# Redesigning a nanobody against a Bacteroidales plasmid maintenance system killer protein

Target sequence: MNVVILDPDLDELLHTKKNKRYRKVERSKKLWEGLERTIQLMESVKNIDKLHEYSFLHYEKLKHGSYKGKSSVRIANGAIERLIFSENENGIEVYIIELNDTHYGNKR

Starting nanobody, numbered sequentially along the chain: EVQLVESGGGLVQPGGSLTLSCAASGFTFSEATMAWYRQAPGKKRELVAGIASDGYTIYDDSVKGRFTISRDNAKNSVYLQMNSLRAEDTAVYYCARPSVLRSSGRPAVWGQGTLVTVSS

Modelled complex:
């Protein structure tokens, strides 16, 4: 899929390996490598429905809270961090909104 | 050379309206996702709205229902209609072509910014 980075802090992290908002990821090899692998996987698949084939992503459409109607995937095993995104109607392009580590995971 | 030039910023009263415009050049505009961001003093630059090449739109929750992003591919332009303006909307607004990681690692391109002040 085409992966568009709408979060300027995440874009900076991905290009420079440094960003103040995402310092936890910057300082964690596990989280950093997990983020890169997750984005590469999303780039490699044909469309959004293919994310269901990778159970470790825990791909879901969020039903509640400030992210209602957005999609999420896990970036690392045992990590609380979720990549939050939207997709276009035919599911071939995704728009990365942010990496969330605190707020949506308590509500379903 | 890729260029994004914003216009339409200014001083407006709460509840007022403004239309921002962004003229793009140096790339195939009709194929690009375009977005508006804003940055208030002492705060990070944040997404306001995005519009895909196929017309799919994305809004930050804080502006949903008040702001409308649109594009005109014939004029290589993206617009932000801002209605029901509030003091917290005061910021420098930036037009951008967000980065796309797939093919070239194409970096984001930013305009110079246009100031919107909502004065009570």
């Amino acid at each position: 899929m085409n992966v568009v980075i709408l979060d300027p802090d995440l874009d900076e992290l991905l290009h420079t390996k440094k960003n103040k908002r995402y310092r936890k990821v910057e300082r964690s090899k596990k989280l950093w490598e997990g983020l890169e692998r997750t984005i590469q996987l999303m780039e490699s698949v044909k469309n959004i429905d293919k994310l269901h084939e990778y159970s470790f992503l825990h791909y879901e459409k969020l039903k509640h809270g400030s992210y209602k109607g957005k999609s999420s995937v896990r970036i690392a095993n045992g990590a609380i961090e979720r990549l939050i995104f939207s997709e276009n109607e035919n599911g071939i392009e995704v728009y990365i909104i942010e990496l969330n580590d605190t707020h949506y995971g308590n509500k379903r | 050379e890729v260029q994004l030039v914003e216009s339409g910023g200014g001083l407006v009263q709460p509840g007022g309206s403004l239309t921002l415009s962004c003229a793009a050049s140096g790339f195939t505009f009709s194929e690009a996702t375009m977005a508006w961001y804003r940055q208030a003093p002492g705060k990070k630059r944040e997404l306001v709205a995005g519009i895909a090449s196929d017309g799919y739109t994305i809004y930050d929750d804080s502006v949903k229902g008040r702001f409308t992003i649109s594009r005109d591919n014939a004029k290589n332009s993206v617009y932000l209609q801002m209605n029901s303006l509030r003091a917290e909307d005061t910021a420098v607004y930036y037009c951008a072509r967000p980065s796309v990681l797939r093919s070239s690692g194409r970096p984001a391109v930013w305009g110079q910014g246009t100031l919107v002040t909502v004065s009570s």

Every structure and outcome here is a computed prediction, and none comes from a binding experiment.

## CDR2 and CDR3 along the target's strands

Trial 1. The binder's Ile58, in CDR2, rests against target Leu6 and Tyr95. What does Ile58Tyr do?

Prediction: The modelled interface deteriorates sharply, and the starting design remains the running best. The tyrosine leaves both partners for target Lys70 and Ile97, suggesting that its ring does not fit where isoleucine sits.

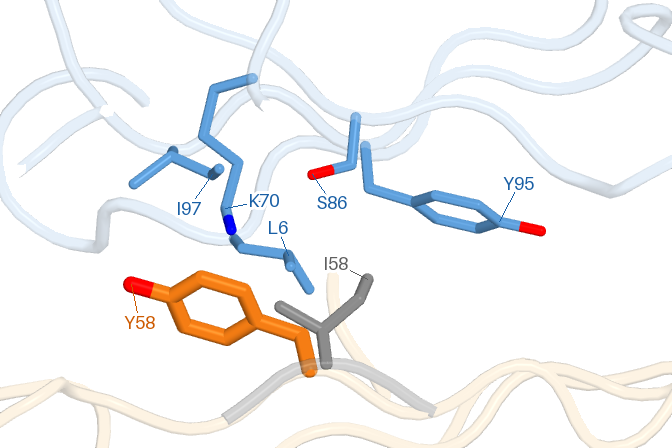
Ile58Tyr near target Leu6, Lys70, Tyr95 and Ile97, with the old side chain gray, the new one orange and target residues blue. In every panel, a dashed line is a polar contact in that particular model; the text follows the consensus of the predictions, so the two can differ.

Trial 2. In CDR3, Pro98 contacts target Val4 and Leu6, Val100 grazes target Val3 and Val4, and Gly105 has no stable partner. How does Pro98Leu/Val100Phe/Gly105Thr fare?

Prediction: The set is computed to be strongly unfavorable and is dropped. Leu98 keeps only target Val4, Phe100 meets target Asn2, and Thr105 brushes target His15. Binder Ser99 loses its backbone hydrogen bond to target Ile5, which may outweigh contacts gained elsewhere.

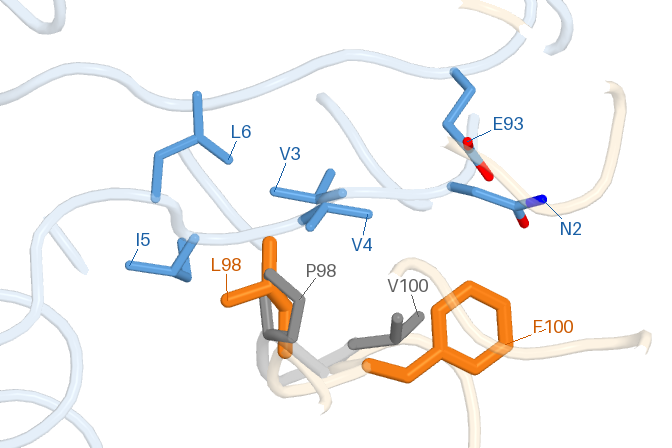
Pro98Leu/Val100Phe beside target Asn2 through Leu6.

Trial 3. CDR2's Tyr56 lies against target Ser86, Glu87, Asn88 and Tyr95, and hydrogen-bonds to the Glu87 backbone. What follows from Tyr56Phe?

Prediction: Expected binding is about the same, and tyrosine stays. The ring retains all its partners but Ser86, so the lost hydrogen bond seems dispensable.

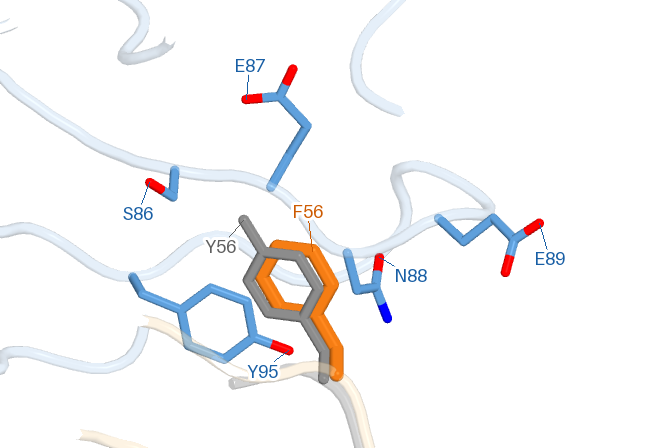
Tyr56Phe beside target Glu87, Asn88 and Tyr95.

Trial 4. What if Tyr56Asp puts an acid among those same neighbors?

Prediction: This design is expected to be a weaker binder and is set aside. Asp56 only skims target Glu87, and binder Asp54 loses its hydrogen bond to target Asn88. A short, negative side chain probably replaces the ring poorly on this acidic stretch.

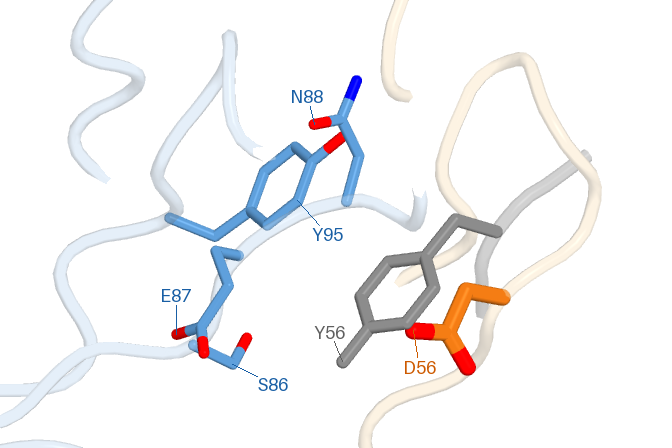
Tyr56Asp with target Glu87, Asn88 and Tyr95.

## The three loops and their neighbors

Trial 5. CDR1's Thr33 touches target Val4, Ile58 touches target Leu6 and Tyr95, and CDR3's Pro107 has no lasting contact. What comes of Thr33Val/Ile58Leu/Pro107Arg?

Prediction: The modelled interface improves, making this the running best. Val33 and Leu58 keep the same partners, while Arg107 forms a salt bridge with target Asp11 and leans on His15. Both the charge pair and a more hydrophobic neighbor for Val4 could help, but no change is tested alone.

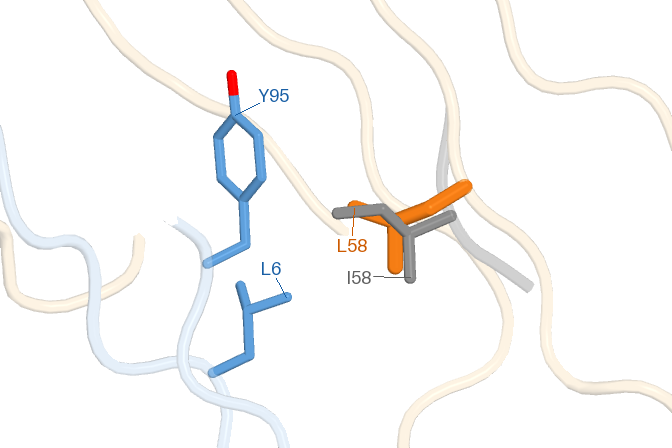
Ile58Leu against target Leu6 and Tyr95.

Trial 6. CDR2's Ala52 sits against target Tyr95. Does Ala52Ser matter?

Prediction: The change is computed to be neutral and is not kept. Serine preserves that contact, and binder Asp54 loses its hydrogen bond to target Asn88 at no evident cost.

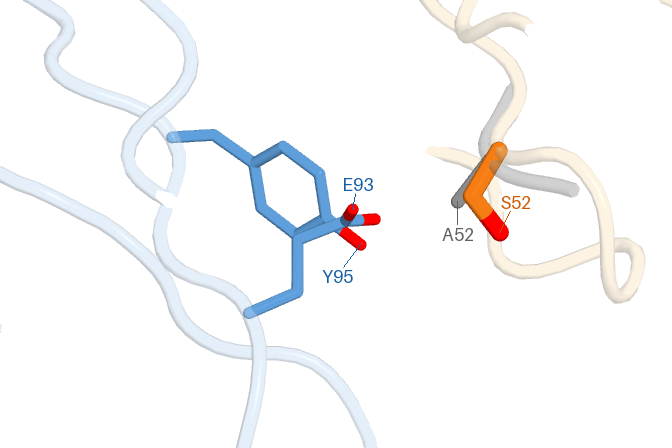
Ala52Ser near target Glu93 and Tyr95.

Trial 7. CDR3's Ala108 hydrogen-bonds through its backbone to target Asp11. What about Ala108Ser?

Prediction: The modelled interface is no better or worse, so alanine remains. Serine adds a side-chain hydrogen bond to Asp11, perhaps gaining only as much as it gives up with water.

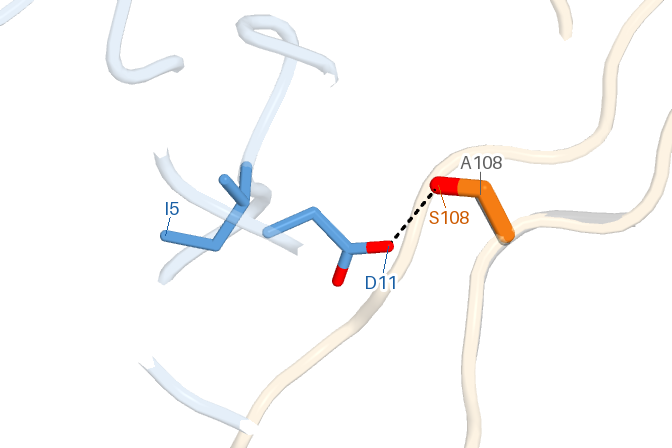
Ala108Ser near target Ile5 and Asp11.

Trial 8. Binder Leu58 contacts target Leu6 and Tyr95, while Arg107 engages target Asp11 and His15. How does Leu58Val/Arg107Leu compare?

Prediction: A weaker binder is expected, and the running best stands. Val58 keeps both partners and Leu107 still touches His15, but the salt bridge disappears. That loss is a likely cause, though the shorter valine may contribute.

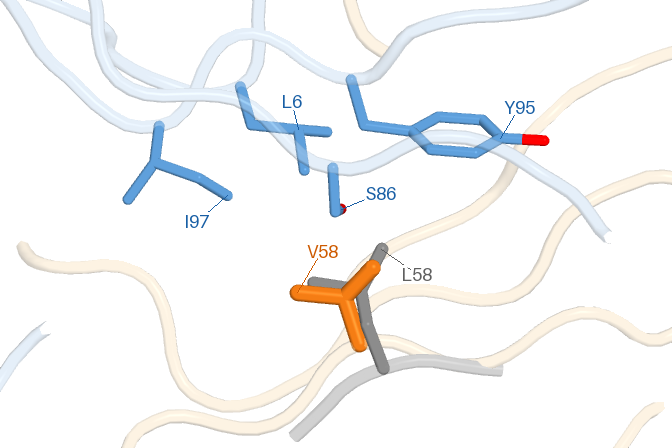
Leu58Val with target Leu6, Tyr95 and Ile97.

## CDR2 around target Tyr95

Trial 9. Binder Tyr56 covers target Glu87, Asn88 and Tyr95, whereas CDR3's Ser103 makes no consistent contact. What does Tyr56Phe/Ser103Ile bring?

Prediction: The pair is computed to be about neutral, and neither change is adopted. Phe56 keeps those neighbors without the hydrogen bond to Glu87, and Ile103 finds no steady partner.

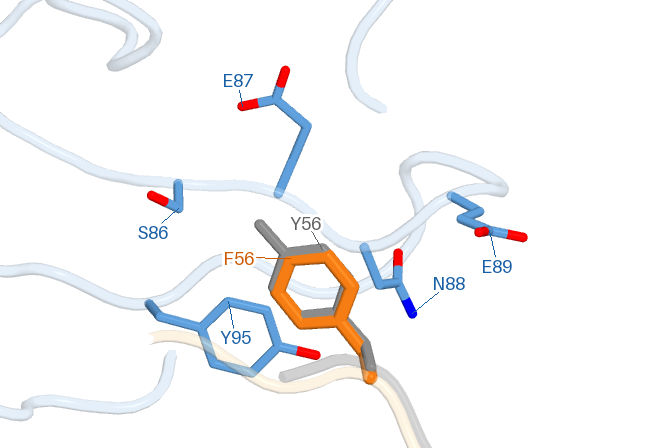
Tyr56Phe alongside target Ser86 through Glu89 and Tyr95.

Trial 10. How does the larger ring of Tyr56Trp fare on that same patch?

Prediction: The modelled interface deteriorates, so tyrosine is retained. Trp56 trades target Glu87 for Ser86, and binder Leu58 loses target Leu6 and Tyr95. The extra bulk appears to disrupt neighboring packing.

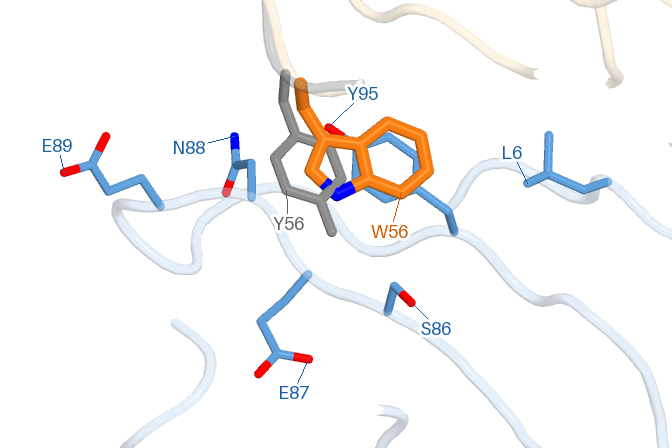
Tyr56Trp among target Leu6, Ser86, Asn88 and Tyr95.

Trial 11. Binder Ala52 offers target Tyr95 a methyl group. What happens with Ala52Asn?

Prediction: The change is computed to be favorable and joins the running best. Asn52 hydrogen-bonds to target Glu93 and Tyr95, although binder Asp54 lets go of target Asn88. The amide probably reaches polar partners that alanine and serine cannot engage.

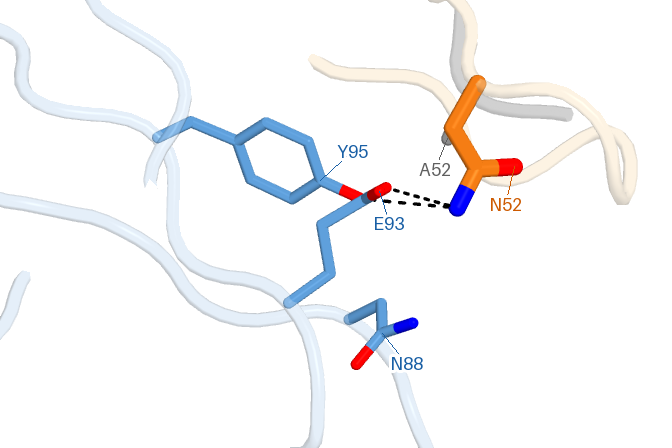
Ala52Asn with target Asn88, Glu93 and Tyr95.

## Polar contacts at target Asp11, His15 and Glu93

Trial 12. CDR3's Ser99 pairs backbone to backbone with target Ile5 and hydrogen-bonds to target Asp11. Does Ser99Asn make a difference?

Prediction: Expected binding holds level, and serine stays. Asparagine makes both bonds too, so it seems an equivalent substitute.

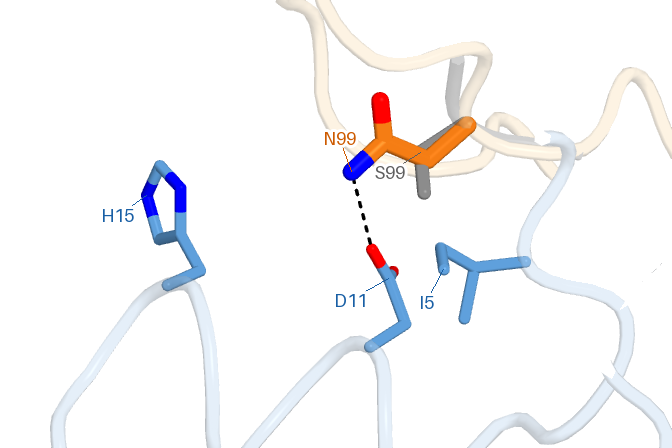
Ser99Asn beside target Ile5, Asp11 and His15.

Trial 13. The backbone of binder Gly105 now hydrogen-bonds to target His15. What is the effect of Gly105Val?

Prediction: The computed effect is negligible, and glycine remains. Val105 has no persistent target contact, suggesting that the bond contributes little.

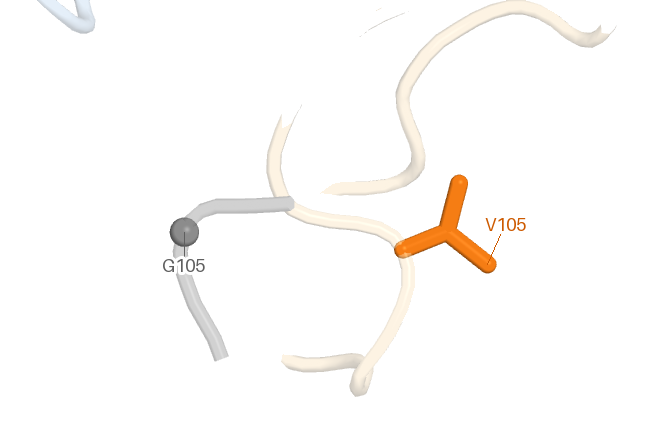
Gly105Val, with the old binder overlaid on the new pose and no target residue near enough to draw.

Trial 14. Binder Asn52 hydrogen-bonds to target Glu93 and Tyr95. How does the similarly sized Asn52Leu do?

Prediction: A much weaker binder is expected, so asparagine stays. Leu52 touches target Asn88 and Tyr95 but makes neither bond, and binder Tyr56 loses target Glu87 and Asn88. A bulky nonpolar group here probably unsettles the loop's fit.

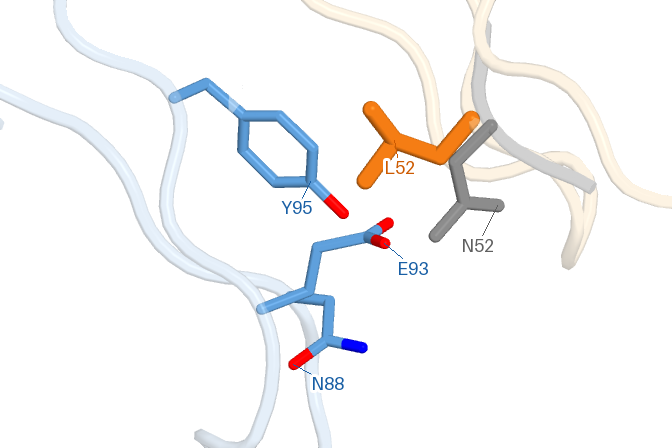
Asn52Leu facing target Asn88, Glu93 and Tyr95.

Trial 15. With binder Ser99 bonded to target Ile5 and Asp11, what does Ser99Arg do?

Prediction: The change is computed to be neutral and is left out. Arg99 keeps the backbone pairing, forms a salt bridge with Asp11 and hydrogen-bonds to target His15. Binder Arg107 and Ala108 lose their bonds to Asp11, so gains and losses may cancel.

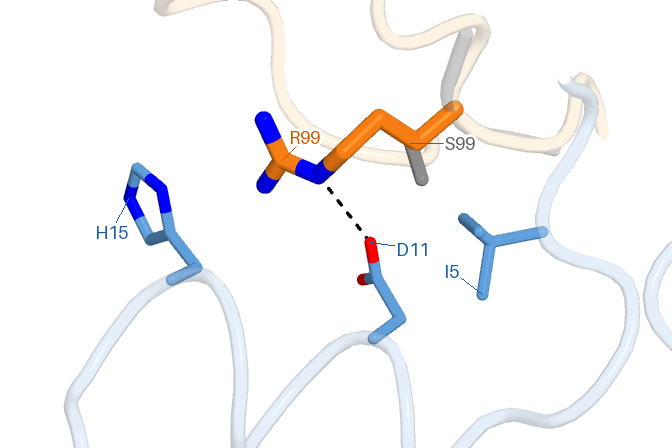
Ser99Arg near target Ile5, Asp11 and His15.

## CDR3 beside the target's Ile39 helix

Trial 16. Binder Pro98 rests on target Val4 and Leu6, and Arg102 hydrogen-bonds with target Glu43. Where does Pro98Asn/Arg102Met lead?

Prediction: Similar binding is expected, and the running best is unchanged. Asn98 gives up Leu6 but bonds to the target's Ile5 backbone, while Met102 reaches target Leu14 and Ile39. Losses elsewhere, including binder Ser99's bond to target Asp11, may offset the gains.

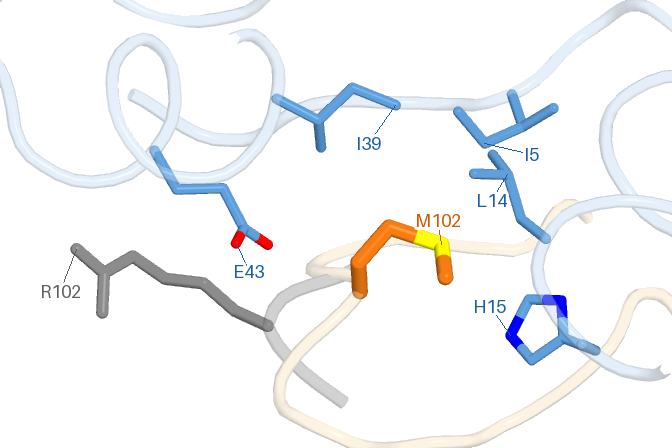
Arg102Met near target Leu14, Ile39 and Glu43, with the old binder overlaid on the new pose.

Trial 17. Binder Tyr56 covers target Glu87 through Glu89 and Tyr95, while Leu101 pairs with the backbone of target Val3 and touches Ile5, Leu14 and Ile39. What about Tyr56Phe/Leu101Tyr?

Prediction: This design is expected to be a stronger binder, and both changes are kept. Tyr101 preserves the backbone pairing, lies against target Val3, Ile39, Gln40 and Glu43, and hydrogen-bonds to Gln40. Phe56 loses only its bond to Glu87. Since Tyr56Phe alone is neutral in an earlier design, Tyr101 is the likelier contributor.

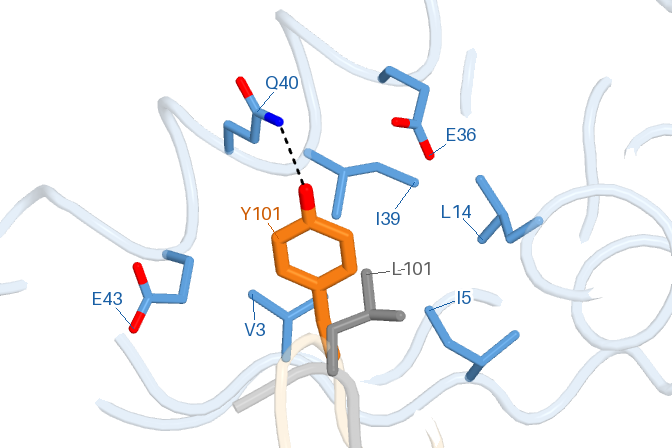
Leu101Tyr among target Val3, Ile39, Gln40 and Glu43.

## The whole interface

The overall best carries Thr33Val/Ala52Asn/Tyr56Phe/Ile58Leu/Leu101Tyr/Pro107Arg. Its interface is confidently modelled and computed to be far more favorable than the starting one.

Final sequence: EVQLVESGGGLVQPGGSLTLSCAASGFTFSEAVMAWYRQAPGKKRELVAGINSDGFTLYDDSVKGRFTISRDNAKNSVYLQMNSLRAEDTAVYYCARPSVYRSSGRRAVWGQGTLVTVSS

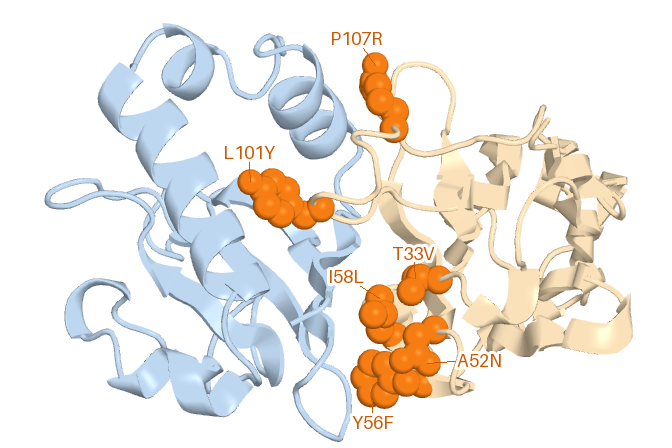
The final complex, with the target pale blue, the binder pale orange and changed side chains as orange spheres.

The predictions favor a binder that pairs its backbone at 99 and 101 with target Ile5 and Val3. Around that pairing, binder Val33, Tyr37, Leu47, Pro98 and Trp110 cover the nonpolar run of target Val4, Leu6 and Pro8.

In CDR2, they favor a hydrogen-bonding amide at 52, a single aromatic ring at 56 and an aliphatic side chain such as leucine at 58. In CDR3, they point to tyrosine at 101 against the helix and a positive charge at 107 for target Asp11, though both come from combined changes.

They argue against leucine at 52, aspartate or tryptophan at 56, tyrosine at 58, and combinations that break the backbone pairing or remove the salt bridge. Extra polar contacts to target Asp11 bring no further predicted gain.